Side-chain changes in a nanobody against a Streptomyces HNH nuclease domain-containing protein

The target is an HNH nuclease domain-containing protein from Streptomyces, possibly a single domain of it: MPMGNAVSGVKKRRRRRPAGWLSRREYAVKRRCEEWGVPYETVSRAKVFNRDGWICQLCGQPIDRVIRFPKPLSKSLDHIVPLSHGPGTPGHVLSNCQAAHLGCNSSKGNRV

The starting nanobody, numbered sequentially along the chain: QVQLQESGGGLVQAGGSLRLSCAASGSTSNINSRGWYRQAPGKQRELVAHSPSGRPSLYADSVKGRFTISRDNAKNTVYLQMNSLKPEDTAVYYCNAVVREASGRFVSYWGQGTQVTVSS

Computed backbone of the complex, before any changes:
Amino acid sequence: MPMGNAVSGVKKRRRRRPAGWLSRREYAVKRRCEEWGVPYETVSRAKVFNRDGWICQLCGQPIDRVIRFPKPLSKSLDHIVPLSHGPGTPGHVLSNCQAAHLGCNSSKGNRV
Amino acid sequence: QVQLQESGGGLVQAGGSLRLSCAASGSTSNINSRGWYRQAPGKQRELVAHSPSGRPSLYADSVKGRFTISRDNAKNTVYLQMNSLKPEDTAVYYCNAVVREASGRFVSYWGQGTQVTVSS
Repeated sequence: MPMGNAVSGVKKRRRRRPAGWLSRREYAVKRRCEEWGVPYETVSRAKVFNRDGWICQLCGQPIDRVIRFPKPLSKSLDHIVPLSHGPGTPGHVLSNCQAAHLGCNSSKGNRV
Repeated sequence: QVQLQESGGGLVQAGGSLRLSCAASGSTSNINSRGWYRQAPGKQRELVAHSPSGRPSLYADSVKGRFTISRDNAKNTVYLQMNSLKPEDTAVYYCNAVVREASGRFVSYWGQGTQVTVSS
């Protein structure tokens, strides 16, 4: 079991996937993408939050990185088009991800 | 497009006070909120204070009761009053404006930063 620390992967297409780089969170998202039949690629959460300036894209208020799960104001990665919308949606890709508060994301549910 | 210019940084002894200013220019009518962030050497930029339009200000726990954000809307300027300064407050302070674009996205604009150094 990788500890998120540097190993694994494995393919003819040399996309350079070390083992362990799929965090528990990324692994869970990959399984959800398979369930809904939508595209998956590994997305850096840091890249999403830094791109969005740590501003919740659902409410326009800052996300304080000191606030921890499961508080409603803690950070969350939102899919702009939810994965549950199924085939034809963008899936788990950088352009379909945005920064959001956990509570705002939960309140959005599977709406667009 | 919004441009932000900070002023008021400097060197101050622990226990002292300093007031930072941030003037906004350009397309300022769409500003959703104003804020102050800081970044110490080797650390990530962190929120200090945030002032959304028409709502109470928010503060980092480390500055509550010591720092106050305020606005002068006629001058398009936001201030950070910093009292009871500690050496741990030493950082580059950046002002921030959040604008809601026509697309519905929230985009941040930043000033160039002003150095605050608190000596013991």

All structures and binding effects here are computed predictions that only experiments could confirm.

1. Changing L to M at position 58, in the binder's CDR2, makes the modelled interaction stronger. Neither side chain keeps a steady contact with the target, but nearby binder R55 now rests against target Q61, so the benefit may be indirect. The M58 design becomes the running best.

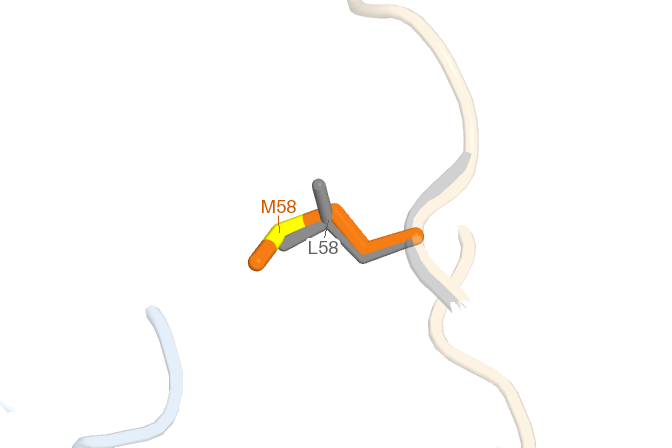
L to M at position 58, with the old binder laid onto the new pose, the old side chain gray and the new one orange; target residues, blue in close-ups, are too distant to draw. Only one of the repeated predictions is pictured each time, with dashes for its possible hydrogen bonds; the discussion ignores those that don't recur across predictions.

2. With R to Q at position 105, in CDR3, the design ranks far lower. The arginine forms a salt bridge with target D52, despite lying near the like charge of target R51. Neutral glutamine cannot make that charge pair, and the model finds no reliable placement for the variant. R105 stays.

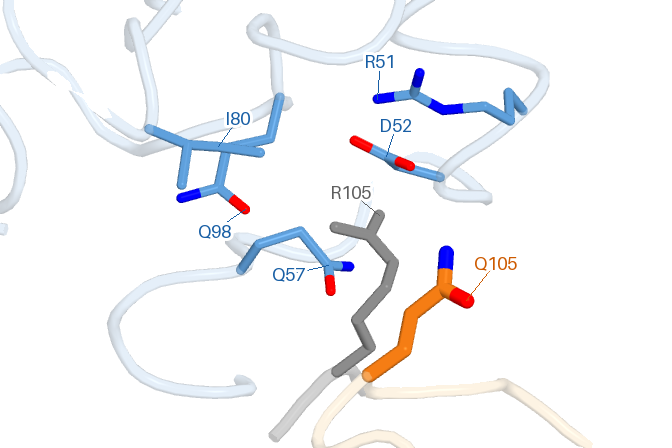
R to Q at position 105, with target R51, D52 and Q57.

3. F to R at position 106, also in CDR3, leaves the nanobody far less likely to bind, by the model. The phenylalanine lies against target Q57, C59 and G60, while its backbone hydrogen-bonds to Q57. The arginine variant has no dependable pose, probably because a flexible, charged chain is a poor substitute for a flat ring on this loop. The change is dropped.

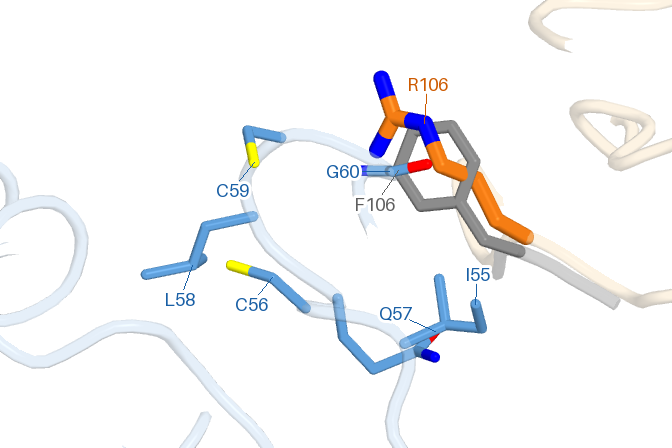
F to R at position 106, laid onto the earlier design's pose beside target I55 through G60.

4. After S to G at position 108, in CDR3, the design ranks about the same. Serine and glycine both only graze target I55, so the hydroxyl seems to add little. Binder framework residue L47 loses its contact with target P62 at no evident cost. The running best keeps S108.

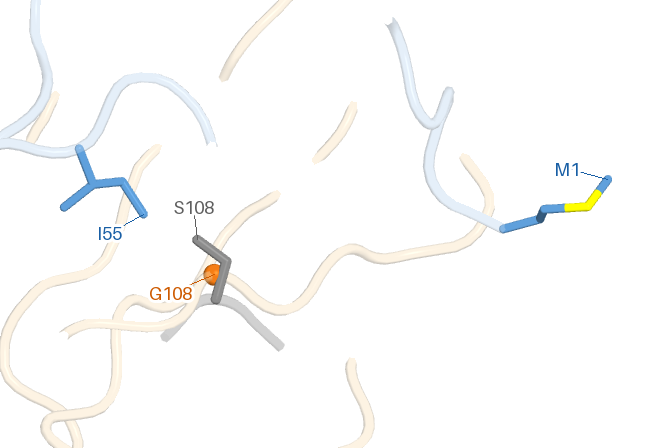
S to G at position 108, with target M1 and I55.

5. This step changes R to K at position 105, and the modelled interaction gets weaker. Lysine stays near the positive charge of target R51 but loses the salt bridge to D52. It apparently keeps the repulsion without the compensating attraction, perhaps because it lacks arginine's reach and broad hydrogen-bonding tip. Arginine is retained.

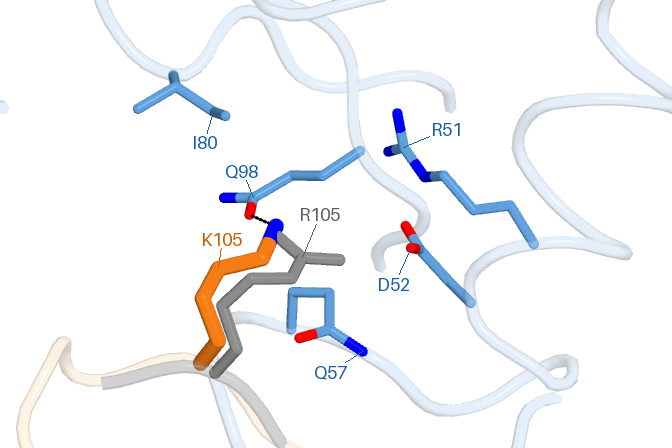
R to K at position 105, with target R51, D52 and Q57.

6. G to D at position 54, in CDR2, ranks higher. Neither residue touches the target consistently, so the contacts do not explain the gain. Aspartate might restrict the loop's motion or suit the target's overall positive charge, but both ideas are conjecture. D54 joins M58 in the running best.

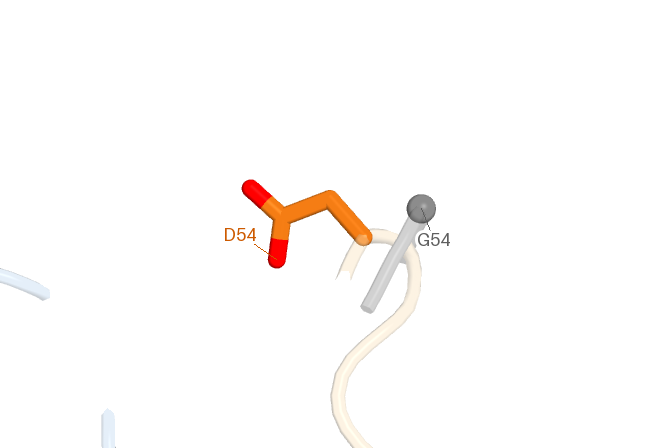
G to D at position 54, with no target residue near enough to draw.

7. On changing F to L at position 106, the modelled interaction gets much weaker. In the running best, the ring covers target I55, Q57, C59 and G60, alongside the backbone hydrogen bond to Q57. The leucine variant cannot be placed with confidence. Since leucine is also hydrophobic, the ring's size and flat shape probably matter. F106 stays.

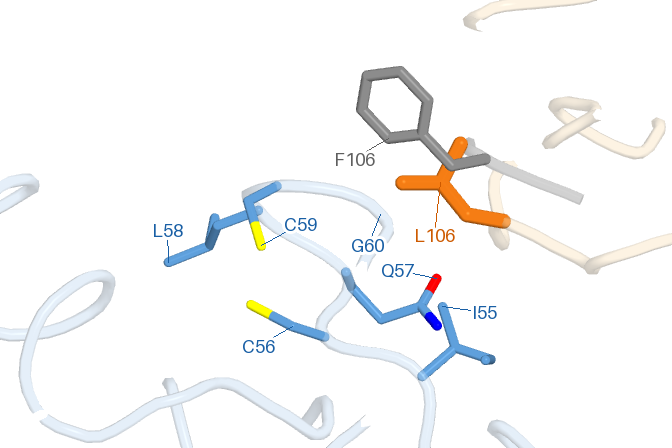
F to L at position 106, with target I55 through G60.

8. R to G at position 105 ranks far lower and is discarded. Arginine pairs with target D52 and here also leans on target Q57, whereas glycine merely brushes Q57. Removing the charge next to target R51 apparently falls well short of repaying the lost salt bridge and packing.

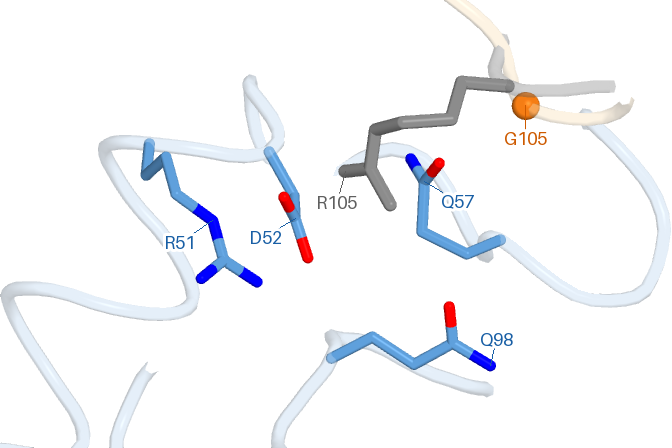
R to G at position 105, with target R51, D52, Q57 and Q98.

9. With P to S at position 52, in CDR2, the nanobody is more likely to bind, by the model. Proline simply sits against target Q61, while serine hydrogen-bonds to it. Giving the glutamine a polar partner is a plausible source of the gain, although removing proline also frees the backbone. S52 is carried forward.

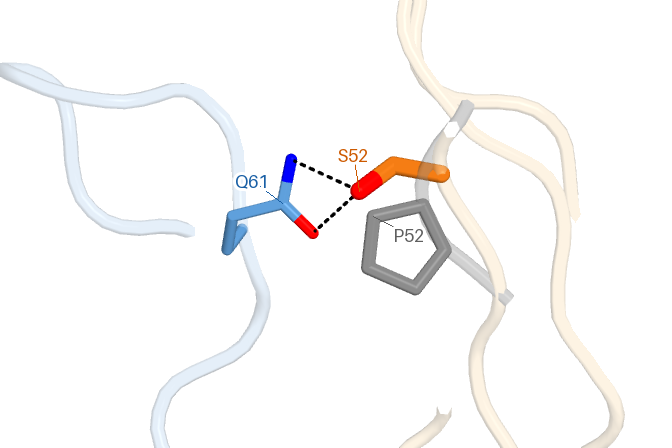
P to S at position 52, with target Q61.

10. Changing S to T at position 57, in CDR2, makes the modelled interaction stronger. Neither residue has a lasting target contact, but the interface adjusts elsewhere. In the binder's CDR1, N32 gains a hydrogen bond to the backbone of target C59 and S33 gains one to target Q61, while framework Y37 meets target P62. Binder H50 and S52 give up their hydrogen bonds to Q61. Threonine's branched side chain may reshape CDR2 enough to favor this arrangement. T57 enters the running best.

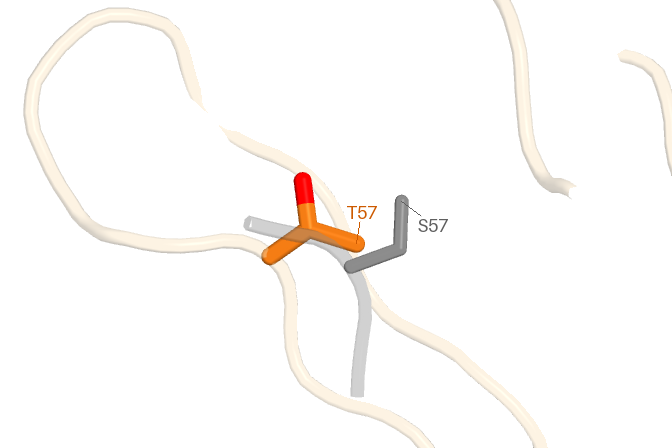
S to T at position 57, with no target residue within drawing distance.

11. S to V at position 108 ranks lower. Valine packs against target I55, which serine hardly reaches, and binder S52 regains its hydrogen bond to target Q61. However, the contacts that binder N32, S33 and Y37 gained in step 10 disappear. The extra local packing seems to come at the expense of the wider fit, and S108 is kept.

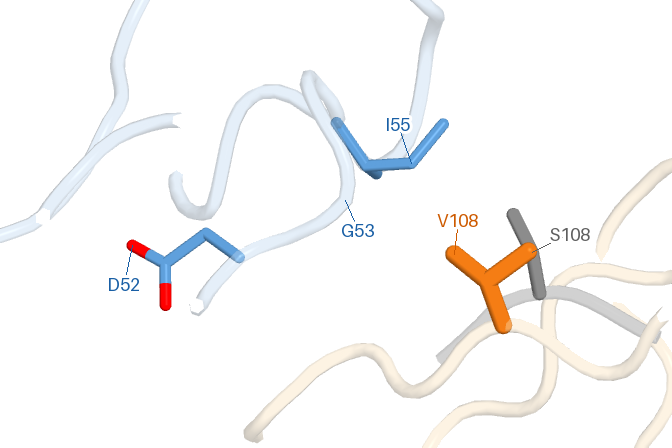
S to V at position 108, with target D52, G53 and I55.

12. F to L at position 106, now tried with S52 and T57 present, again ranks far lower. This time there is a pose to inspect: leucine keeps the backbone hydrogen bond to target Q57 and touches I55 and Q57, but misses the ring's contacts with C59 and G60. Binder N32 also loses its hydrogen bonds to the backbone of those residues, and binder S33 loses its bond to Q61. The ring may therefore help seat the target loop against CDR1, and it stays.

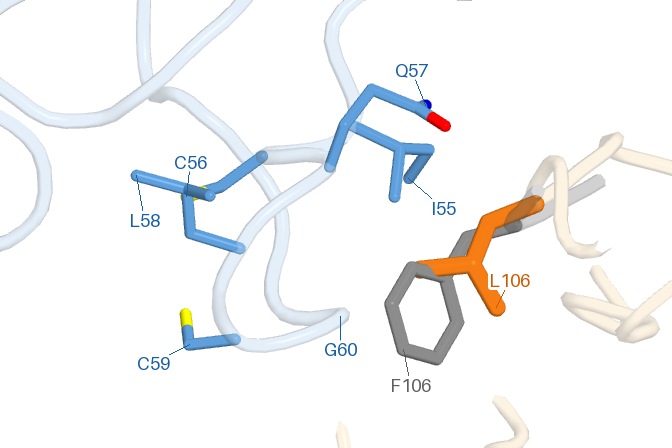
F to L at position 106 in the design carrying S52 and T57, with target I55 through G60.

13. V to A at position 98, in CDR3, makes the design much less likely to bind, by the model. Valine spans target I55 and G60, whereas alanine reaches only G60, and the binder shifts. Its N32 loses the backbone of target C59 and G60, and its L47 moves from target P62 to L73. New hydrogen bonds, from binder S33 to the C59 backbone and from binder Y37 to Q61, do not compensate. Valine's bulk probably holds the surfaces in register, and V98 is retained.

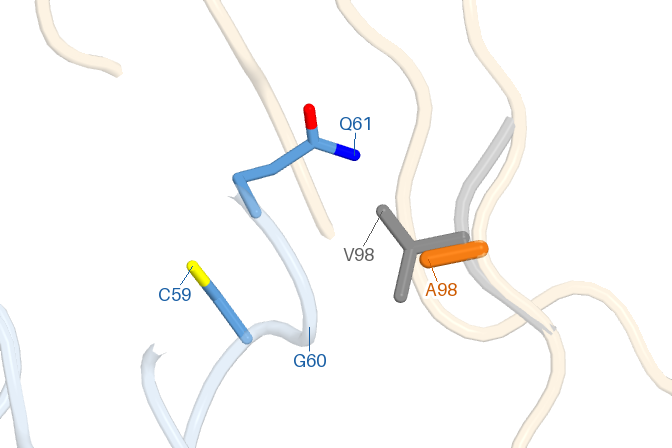
V to A at position 98, with the old binder laid onto the new pose beside target C59, G60 and Q61.

14. After M to Y at position 58, the modelled interaction is essentially unchanged. Methionine by now rests on target Q61 and P62. Tyrosine instead lies against target D64, I67 and L73 and hydrogen-bonds to D64. Binder S33 switches its hydrogen bond from Q61 to the backbone of target G60, and binder S52 bonds to Q61. This looks like an even trade, and the running best keeps M58.

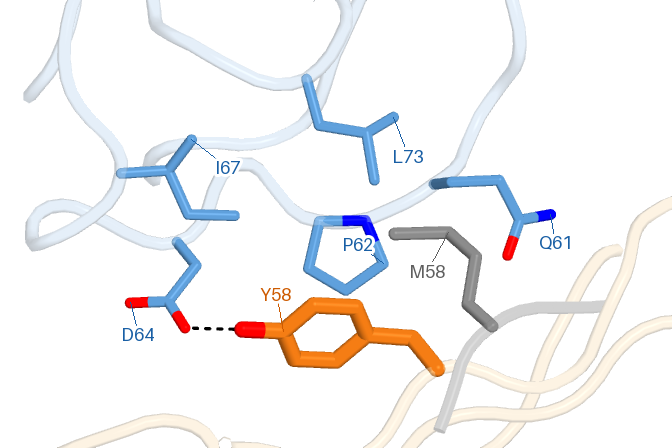
M to Y at position 58, with target Q61, P62, D64, I67 and L73.

15. With R to G at position 55, in CDR2, the modelled interaction gets much weaker. Arginine lies along target C59 and Q61, while glycine holds no steady contact. The step 10 contacts of binder N32, S33 and Y37 go too, and binder H50 and S52 return to hydrogen-bonding Q61. No salt bridge is seen for this arginine, so its value may lie in the packing surface of its long side chain. R55 stays.

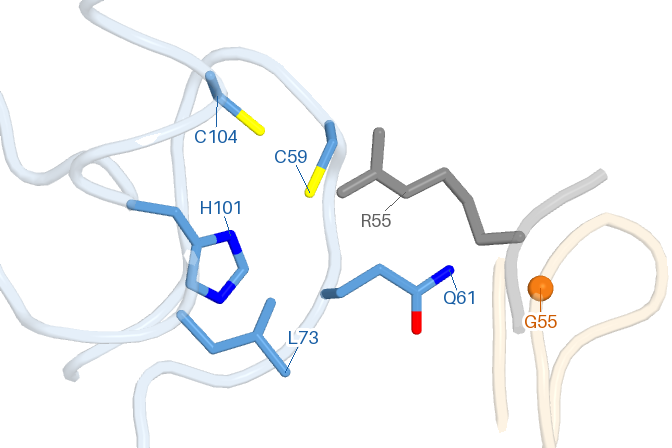
R to G at position 55, with target C59, Q61, L73, H101 and C104.

16. F to K at position 106 ranks far lower and is set aside. Phenylalanine covers target Q57, C59 and G60, but with lysine the model settles on no trustworthy arrangement. As with arginine, a long, positively charged chain seems unable to stand in for the aromatic face.

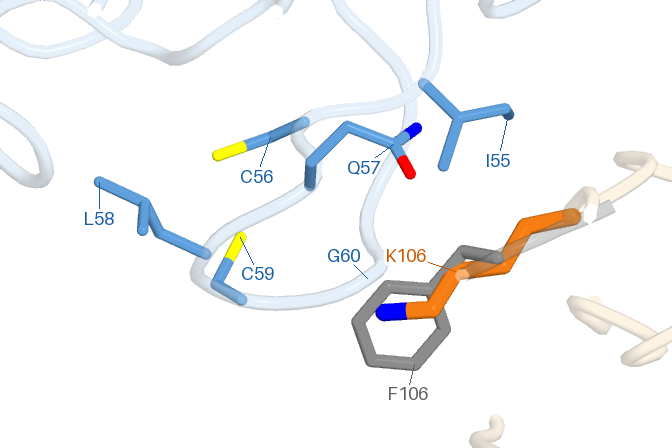
F to K at position 106, with target I55 through G60.

17. M to L at position 58 restores the starting residue, and the design ranks about level with the running best. Both side chains sit against target Q61 and P62, so either hydrophobic shape seems adequate. Methionine's advantage in step 1 may have depended on the CDR2 sequence around it, which has since changed. M58 remains.

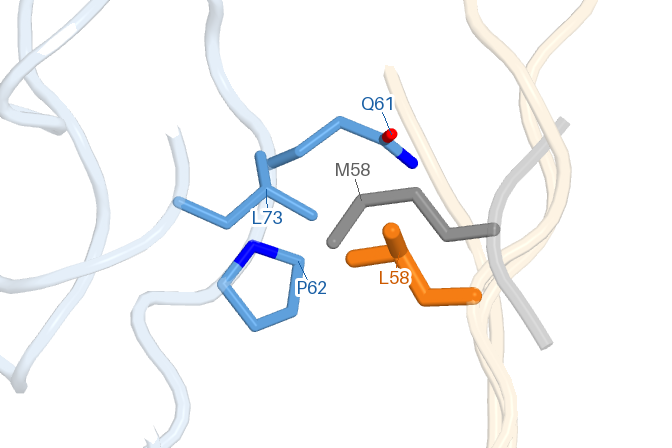
M to L at position 58, with target Q61, P62 and L73.

18. Changing R to T at position 55 leaves the nanobody far less likely to bind, by the model. Threonine still touches target Q61 but no longer reaches C59. As with glycine, binder N32, S33 and Y37 lose their step 10 contacts while H50 and S52 bond to Q61. Touching Q61 alone appears insufficient, which points to arginine's reach, though its charge could also contribute. R55 is kept.

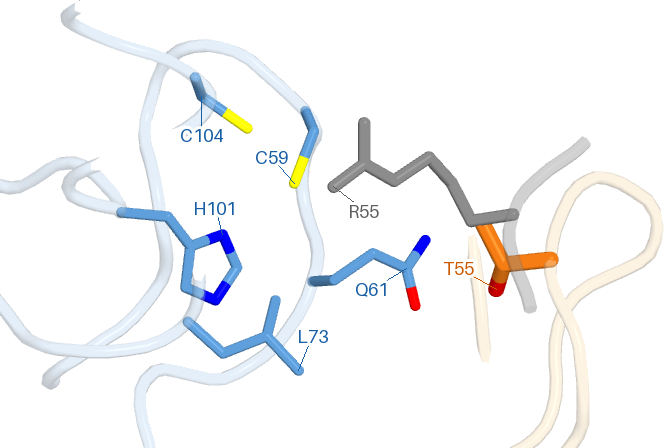
R to T at position 55, with target C59, Q61, L73, H101 and C104.

The best design overall is the one from step 10, combining P to S at position 52, G to D at position 54, S to T at position 57 and L to M at position 58. It ranks far higher than the start, and its interface is predicted with confidence.

Its sequence: QVQLQESGGGLVQAGGSLRLSCAASGSTSNINSRGWYRQAPGKQRELVAHSSSDRPTMYADSVKGRFTISRDNAKNTVYLQMNSLKPEDTAVYYCNAVVREASGRFVSYWGQGTQVTVSS

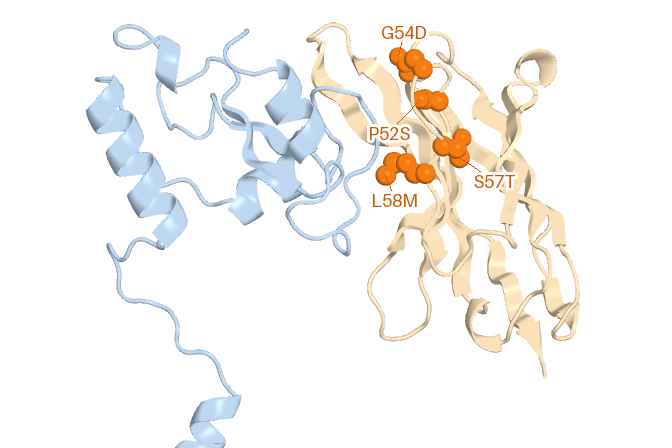
The whole final complex, with the target pale blue, the binder pale orange and the side chains that differ from the start as orange spheres.

The predictions favor a binder that fits closely around the target loop from I55 to P62 and pairs a charge with target D52. In CDR3, that means arginine at 105 for the salt bridge, a flat phenylalanine ring at 106 over target Q57, C59 and G60, and valine's bulk at 98 against I55 and G60. In CDR2, it means a long arginine at 55 reaching target C59 and Q61. Small polar residues in CDR1, N32 and S33, hydrogen-bond to the loop's backbone and to Q61, while binder Y37, L47 and H50 gather around target P62.

The predicted gains all come from CDR2, with serine at 52, aspartate at 54 and threonine at 57 favored even though none holds a steady target contact in the final model. Binder position 58 is tolerant in that setting, with methionine, leucine and tyrosine ranking alike. The predictions argue against shortening binder residues 55 or 98, putting leucine or a positive charge at 106, or replacing R105, even with lysine. They also favor keeping 108 small, since valine there adds a local contact while others across the interface are lost.